Engineer: The target is a HicB-like antitoxin domain-containing protein from Oscillospiraceae: MKLVYPVIFTEDPAGGYMAYVPDLEINTQGEDLAEAIAMARDAMGLVGIDMEDDGKPFPAPSQHVDCPTGGIVSLVDVDLVAYRSS

The starting design is a 74-residue minibinder: EDPLVELVRRFVEKGEVSILREILREAFNPDVDPEEVLEELKELREATKDPRKKKILEFLIKFFERAIKIRKRR

Predicted starting complex, target first:
């Protein structure tokens, strides 16, 4: 099962990036954008395998997300089969 | 004891994703002591045998290690 969701990245005043996945209600952060993306993917994998194991439907990805000024929106994917094996 | 530590213990007991989401939200609260939370997470990981819970605890450990590093820059 492969998931794709929009993720909102904003700069942390202390440095690095905060990441929010609105469809899954996930909050993460990283030292830079690359790590924030990786942390978001990891958290999406965790929530995704939990939903899959519980037989819960995955929410449809939002087509529009409200992005704060200066923020970045990007789609992030995770392969749940590969994630379980990692 | 930090209230977030209590929330982490509830997560290990119940394994509910809603509790995980709450932990991640509360980690940004400036009144939280992330070092105390990190110590408890490491103890819980060593005690937990459920592979799914271990994977989540490993993620939370990385998450709080990052949070501590960021706070030290302020």
């Amino acid at each position: 099962m492969k998931l794709v969701y929009p993720v909102i990245f904003t700069e942390d005043p202390a440095g690095g990036y905060m990441a929010y996945v609105p469809d899954l209600e996930i909050n993460t952060q990283g030292e830079d954008l690359a790590e924030a993306i990786a942390m978001a993917r990891d958290a999406m994998g965790l929530v995704g395998i939990d939903m899959e194991d519980d037989g819960k439907p995955f929410p449809a990805p939002s087509q529009h997300v409200d992005c704060p000024t200066g923020g970045i929106v990007s789609l992030v994917d995770v392969d749940l089969v590969a994630y379980r094996s990692s | 004891e930090d209230p977030l530590v209590e929330l982490v213990r509830r997560f290990v007991e119940k394994g509910e994703v809603s509790i995980l989401r709450e932990i991640l939200r509360e980690a940004f609260n400036p009144d939280v002591d992330p070092e105390e939370v990190l110590e408890e997470l490491k103890e819980l990981r060593e005690a937990t045998k459920d592979p799914r819970k271990k994977k989540i605890l490993e993620f939370l450990i990385k998450f709080f290690e990052r949070a501590i590093k960021i706070r030290k820059r302020r």

What is the site like?

Analyst: All structures and binding effects here are predictions; none of these binders has been made or tested. The binder's second helix lies against the target strand around Asn27 and reaches target Val47. Its fourth helix covers the target's helical Met39, Ala43 and Leu46, a nonpolar patch bordered by acids such as Glu31, Glu35, Asp42 and Asp50.

Engineer: Take the best design so far as the baseline. Does leucine in place of the binder's Arg66 weaken or strengthen binding?

Analyst: It strengthens predicted binding, and this mutant becomes the baseline. Arg66, on the fourth helix, lies against target Glu31 and Glu35 and forms a salt bridge with Glu35. Leucine gives up the bridge, still touches both, and adds target Met39. That nonpolar contact may be worth more than the charge pair.

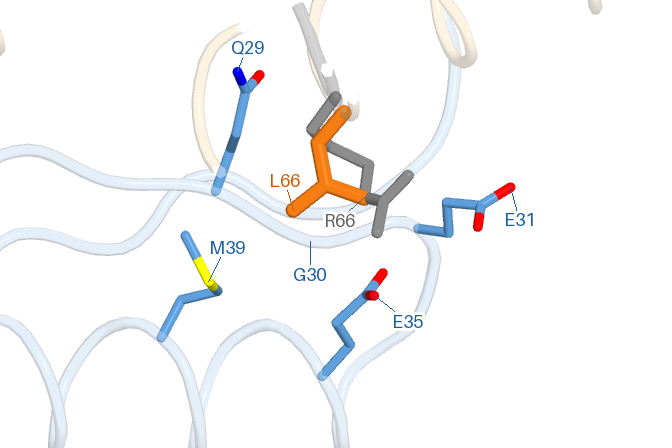
Leucine (orange) in place of binder Arg66 (gray), with target residues including Glu31, Glu35 and Met39 in blue. The close-ups each come from a single predicted structure, whose polar contacts are dashed; the discussion ignores those that don't recur across predictions.

Engineer: Which way does binding move with histidine in place of Arg21?

Analyst: Downward, in the prediction. On the second helix, Arg21 rests against target Glu25. Histidine instead hydrogen-bonds to the target backbone at Glu25 and Asn27, but binder Val17, Leu24 and Phe28 each lose a contact. The new bonds seem to come at the expense of neighboring packing.

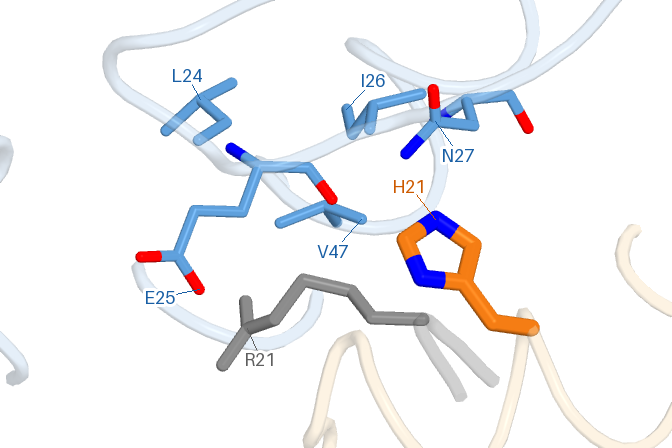
Histidine in place of binder Arg21, near target Glu25, Ile26 and Asn27.

Engineer: Gain, loss or no change from arginine in place of Lys55?

Analyst: A predicted gain, so the swap is kept. Both side chains reach from the fourth helix to target Leu46 and Tyr83, and hydrogen-bond to Ser86 and the Tyr83 backbone. The bond to the Ser86 backbone goes, while binder Phe63 gains a backbone hydrogen bond with target Gln29. The helix may sit better, though the local contacts show no clear advantage.

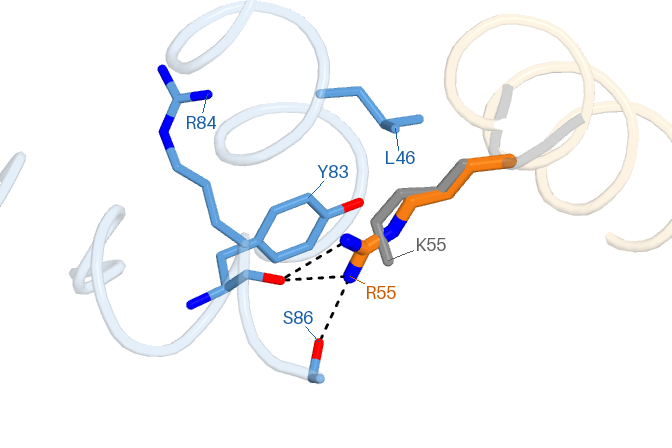
Arginine in place of binder Lys55, near target Leu46, Tyr83 and Ser86.

Engineer: Up, down or flat: binding with tyrosine in place of Phe28?

Analyst: Down, as modelled. This second-helix ring nestles among target Met18, Asn27, Thr28 and Gln29. Tyrosine hydrogen-bonds to the Thr28 backbone but stops packing against Thr28 and Gln29, apparently a poor exchange.

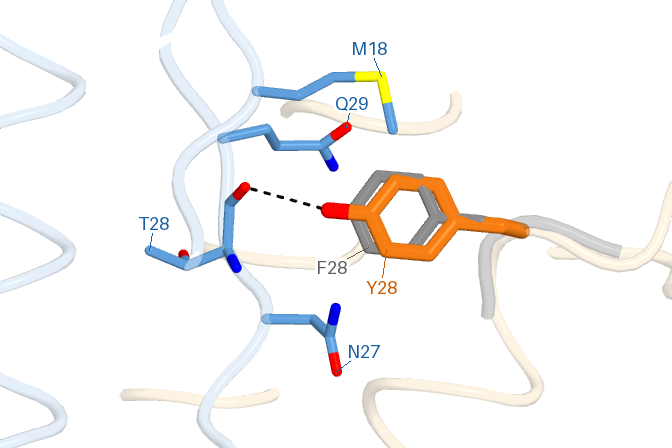
Tyrosine in place of binder Phe28, with target Met18, Asn27, Thr28 and Gln29.

Engineer: Would leucine in place of Glu16 plus threonine in place of Leu24 bind less well than the baseline?

Analyst: Yes, it is expected to bind far less well. Loop position 16 has no lasting target contact either way. On the second helix, Leu24 leans on target Asn27, which threonine only grazes. Binder Phe28 and Phe63 also lose some packing. Neither swap can be blamed separately.

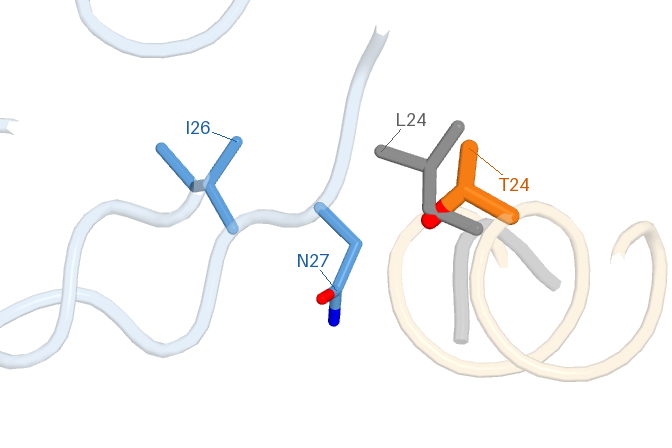
Threonine in place of binder Leu24, beside target Ile26 and Asn27.

Engineer: What happens with valine in place of Leu24?

Analyst: Predicted binding falls sharply. Valine still meets target Asn27, and binder Phe28 loses target Thr28. Such a small change in contacts doesn't explain so large a drop.

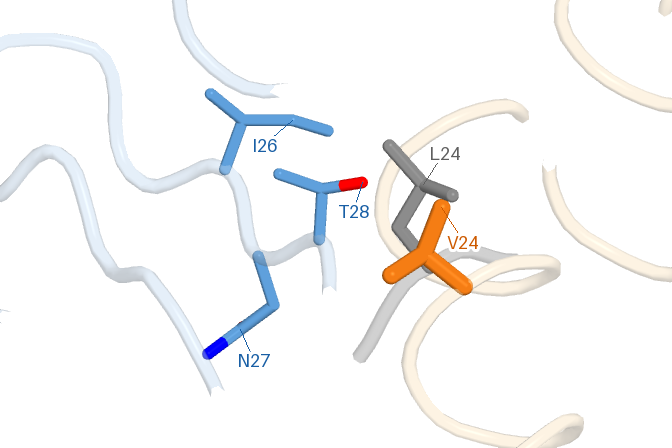
Valine in place of binder Leu24, beside target Ile26, Asn27 and Thr28.

Engineer: Does phenylalanine in place of Leu24 weaken or strengthen binding?

Analyst: It greatly weakens computed binding. The ring trades target Asn27 for Ile26 and Val47, and binder Arg25 gains a salt bridge with target Glu25. Despite those contacts, the ring's shape, like valine's, may fit the strand less well than leucine's.

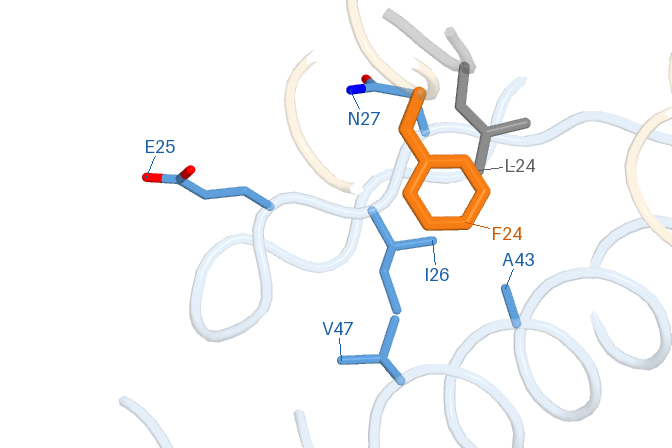
Phenylalanine in place of binder Leu24, near target Ile26, Asn27 and Val47.

Engineer: Which way does binding go with glutamine in place of Ile56?

Analyst: Steeply downward, by prediction. Ile56, on the fourth helix, rests on target Leu46. The mutant can't be placed reliably on the target, so its contacts are unknown. A polar amide plausibly suits that greasy surface poorly.

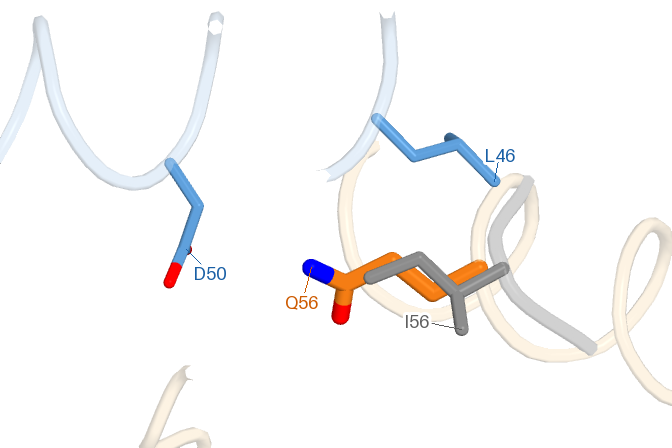
Glutamine in place of binder Ile56, near target Leu46 and Asp50.

Engineer: Gain, loss or no change from phenylalanine in place of Leu24 plus leucine in place of Ile70?

Analyst: A large predicted loss. The ring touches target Ile26 and Asn27, and binder Arg25 again pairs with target Glu25. On the fourth helix, Leu70 keeps target Gln29 and adds Glu31, but binder Leu66 loses Glu31 and binder Val17 loses target Val47. Phenylalanine does badly alone, so the effect of Leu70 is unclear.

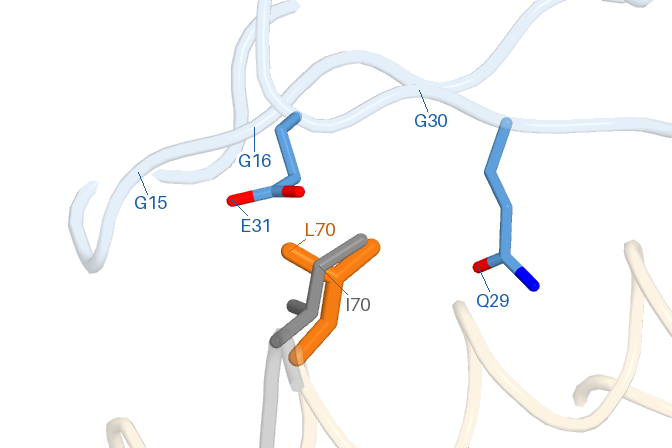
Leucine in place of binder Ile70, near target Gln29, Gly30 and Glu31.

Engineer: Up, down or flat with phenylalanine in place of Arg55?

Analyst: Far down, as computed, with no trustworthy bound arrangement. Phenylalanine's ring cannot make arginine's hydrogen bonds to target Ser86 and the Tyr83 backbone, which may help anchor the helix.

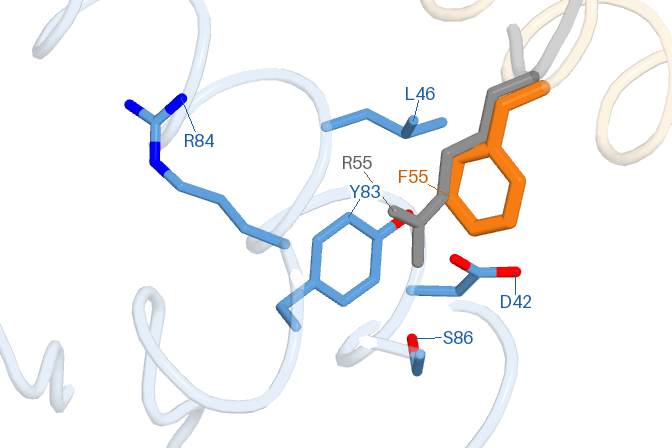
Phenylalanine in place of binder Arg55, overlaid on the baseline's pose near target Leu46, Tyr83 and Ser86.

Engineer: Would glycine in place of Phe28 bind less well than the baseline?

Analyst: Yes, far less well in the model. Glycine only brushes target Asn27 and gives up Met18, Thr28 and Gln29, while binder Arg21 slips off target Glu25. Removing the ring probably leaves a gap, and glycine may also loosen the helix.

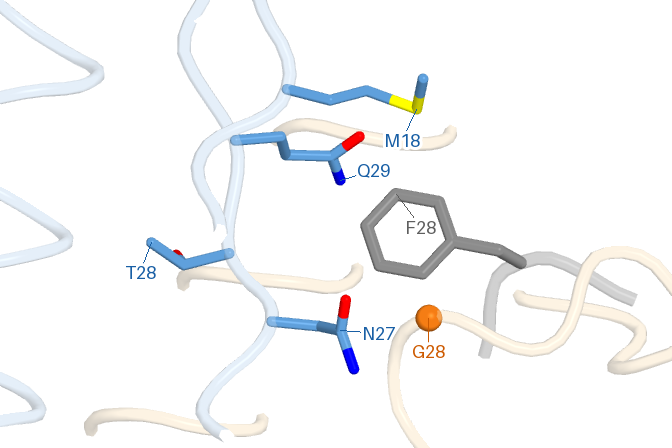
Glycine in place of binder Phe28, with target Met18, Asn27, Thr28 and Gln29.

Engineer: What happens with tyrosine in place of Arg55 and glutamine in place of Ala67?

Analyst: Expected binding drops a long way. Tyrosine keeps target Leu46 and Tyr83 and hydrogen-bonds to Tyr83, but arginine's bonds to that residue's backbone and to Ser86 are gone. Farther along the helix, Gln67 settles against target Gln29, which alanine hardly reaches. The result echoes phenylalanine at 55, though these swaps can't be separated.

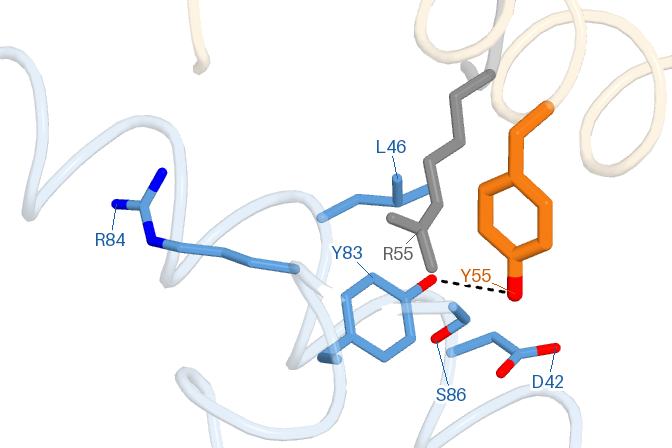
Tyrosine in place of binder Arg55, near target Leu46, Tyr83 and Ser86.

Engineer: Does tryptophan in place of Leu20 weaken or strengthen binding?

Analyst: It weakens predicted binding severely. Leu20, on the second helix, just skims target Val47, and the mutant has no dependable position on the target. There may be no room for so large a ring.

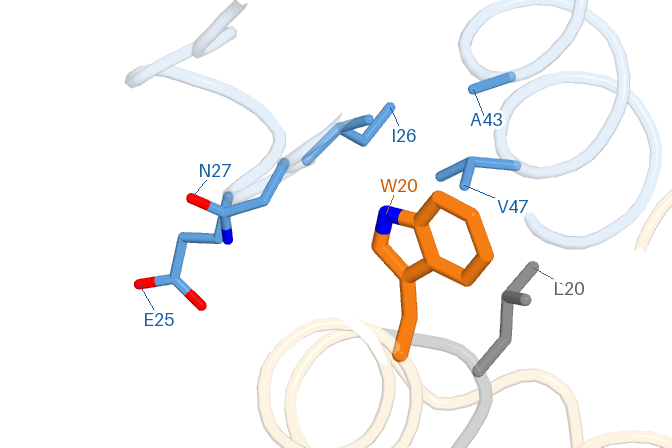
Tryptophan in place of binder Leu20, overlaid on the baseline's pose near target Ile26, Ala43 and Val47.

Engineer: In which direction does tryptophan in place of Arg21 take binding?

Analyst: Sharply downward, as modelled. Arginine lies along target Glu25 and, in this baseline, hydrogen-bonds to the backbone of target Leu24. Tryptophan leaves both for target Val47. A long, flexible, positive side chain seems to suit this spot better than either ring.

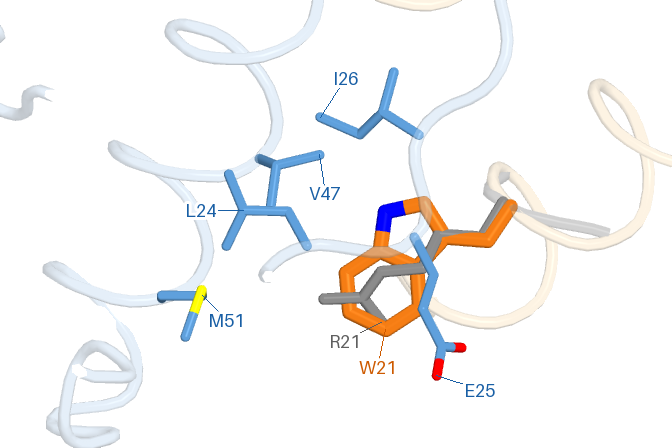
Tryptophan in place of binder Arg21, near target Leu24, Glu25 and Val47.

Engineer: Gain, loss or no change from threonine in place of the binder's Leu24 with arginine in place of Lys62?

Analyst: A predicted gain, and both swaps join the baseline. Threonine holds target Asn27. On the fourth helix, position 62 keeps target Met39 and moves its salt bridge from Asp42 to Glu35. Binder Lys14, in a loop, now pairs with target Asp50 and Asp54, though binder Val17 and Phe28 lose some packing. The new charge pairs may outweigh that. Threonine also appears in a much poorer mutant, and neither swap can take the credit alone.

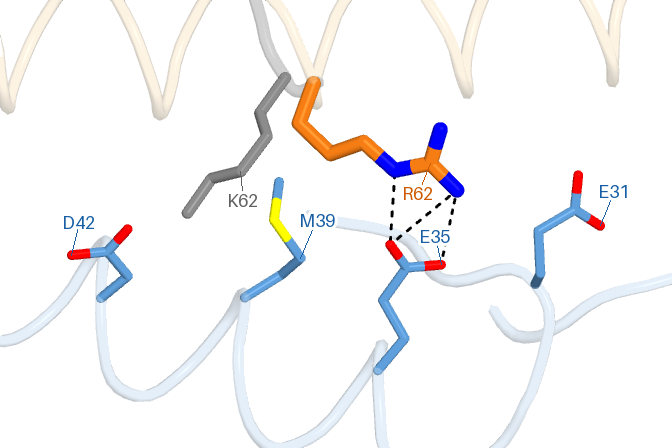
Arginine in place of binder Lys62, near target Glu35, Met39 and Asp42.

Engineer: Up, down or flat with alanine in place of Val37 and lysine in place of Arg52?

Analyst: Far down, by prediction. Position 37, on the third helix, makes no persistent target contact either way. Arg52, on the fourth, touches target Ile49 and pairs with Asp53, despite the target's positive Arg84 nearby. Lysine pairs with Asp50 instead, and binder Lys14 loses Asp50 and Asp54. The lysines may compete, or alanine may unsettle the binder's fold.

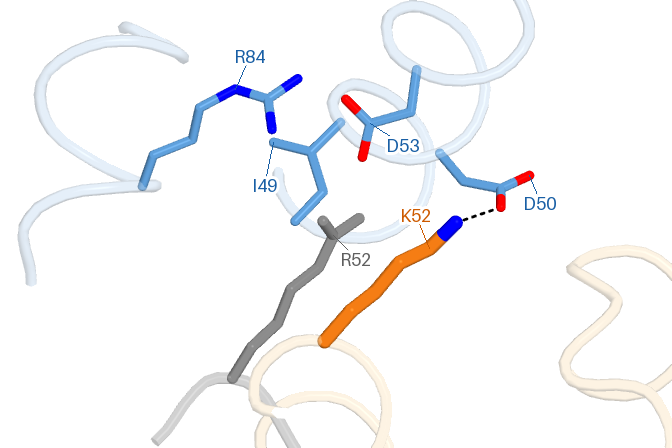
Lysine in place of binder Arg52, near target Ile49, Asp50, Asp53 and Arg84.

Engineer: Would valine in place of Phe11 plus leucine in place of Arg52 bind less well than the baseline?

Analyst: Yes, computed binding is much poorer. Shrinking Phe11, on the first helix, forfeits target Val47. Leucine keeps target Ile49 but cannot pair with Asp53, and binder Lys14 again loses its bridges. Binder Val17 picks up target Leu46 and Asp50, apparently too little to compensate. Either swap could be responsible.

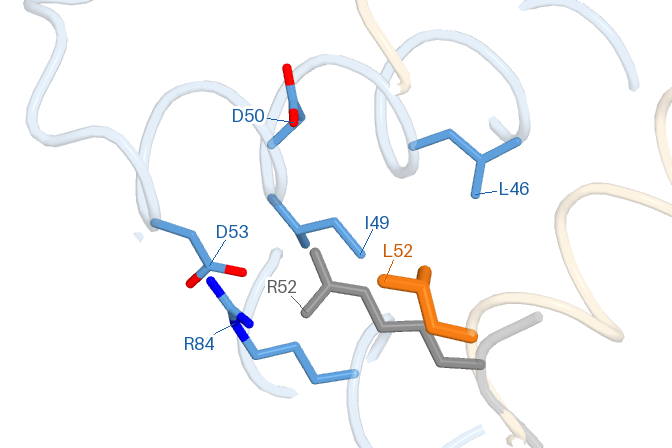
Leucine in place of binder Arg52, near target Ile49, Asp50 and Asp53.

Engineer: What happens with methionine in place of both Arg52 and Phe63?

Analyst: Predicted binding falls steeply. Met52 keeps target Ile49 without the Asp53 bridge, and binder Lys14's bridges vanish too. Met63, on the same helix, keeps target Thr28 and the backbone bond with Gln29, but trades packing on Gln29 for Met39. Binder Val17 and Phe28 regain some contacts. Lost charge pairs are a plausible cause, although Arg52 is never changed alone.

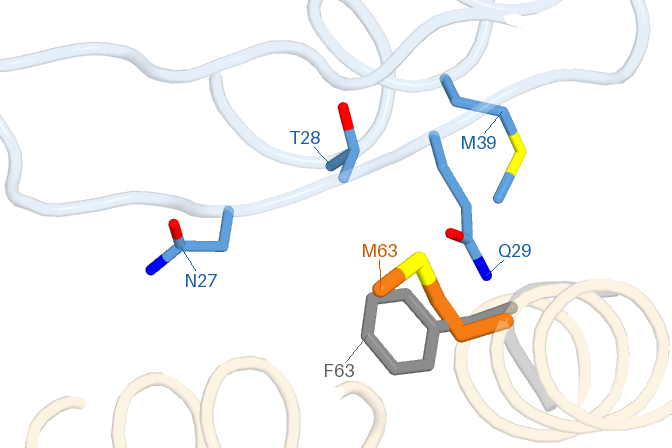
Methionine in place of binder Phe63, near target Thr28, Gln29 and Met39.

Engineer: Does glutamine in place of Arg62 weaken or strengthen binding?

Analyst: It greatly weakens modelled binding. Glutamine still touches target Met39 but loses the Glu35 salt bridge. The binder shifts, and its Lys14 leaves target Asp50 and Asp54. A positive charge at 62 seems to help hold the whole binder in position.

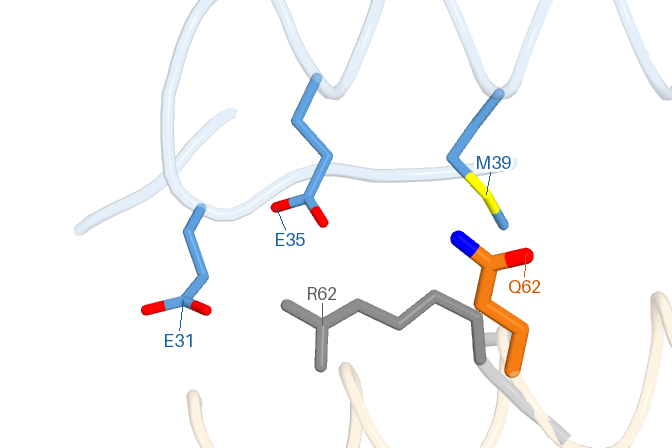
Glutamine in place of binder Arg62, near target Glu31, Glu35 and Met39.

Engineer: Which design comes out best overall?

Analyst: The one carrying Thr24, Arg55, Arg62 and Leu66. It is predicted to bind far better than the start, with a confidently modelled interface: EDPLVELVRRFVEKGEVSILREITREAFNPDVDPEEVLEELKELREATKDPRKKRILEFLIRFFELAIKIRKRR

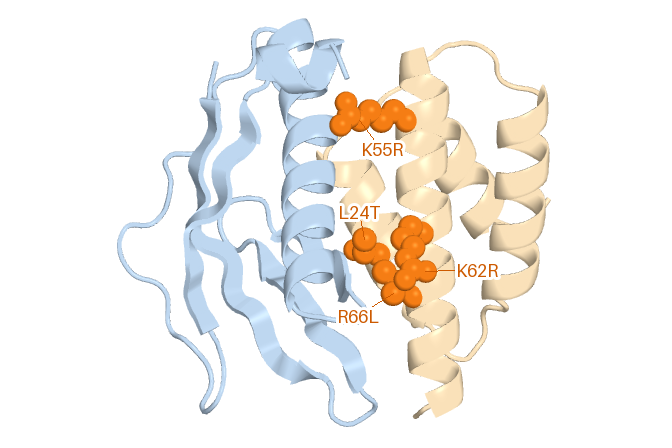
The final complex, with the target pale blue, the binder pale orange and the side chains changed from the start as orange spheres.

Engineer: So what does this target want from a binder?

Analyst: The predictions favor a closely fitted nonpolar center. Binder Phe59 covers target Met39, Ala43 and Leu46, with binder Leu66 also on Met39. Binder Phe28 and Phe63 meet the strand around target Gln29, while binder Phe11, Val17 and Leu20 gather around target Val47.

Around that center they favor long, positive side chains: binder Arg62 for target Glu35, Lys14 for Asp50 and Asp54, and probably Arg52 for Asp53. Arginines at binder positions 21 and 55 supply hydrogen bonds to the target backbone.

They disfavor rings at binder positions 21 and 55, tryptophan at 20, glutamine at 56 or 62, and glycine or tyrosine at 28. Position 24 is sensitive: leucine fares far better than valine or phenylalanine, and threonine comes out ahead only alongside Arg62. An added contact often brings no predicted benefit when neighboring packing or charge pairs are lost.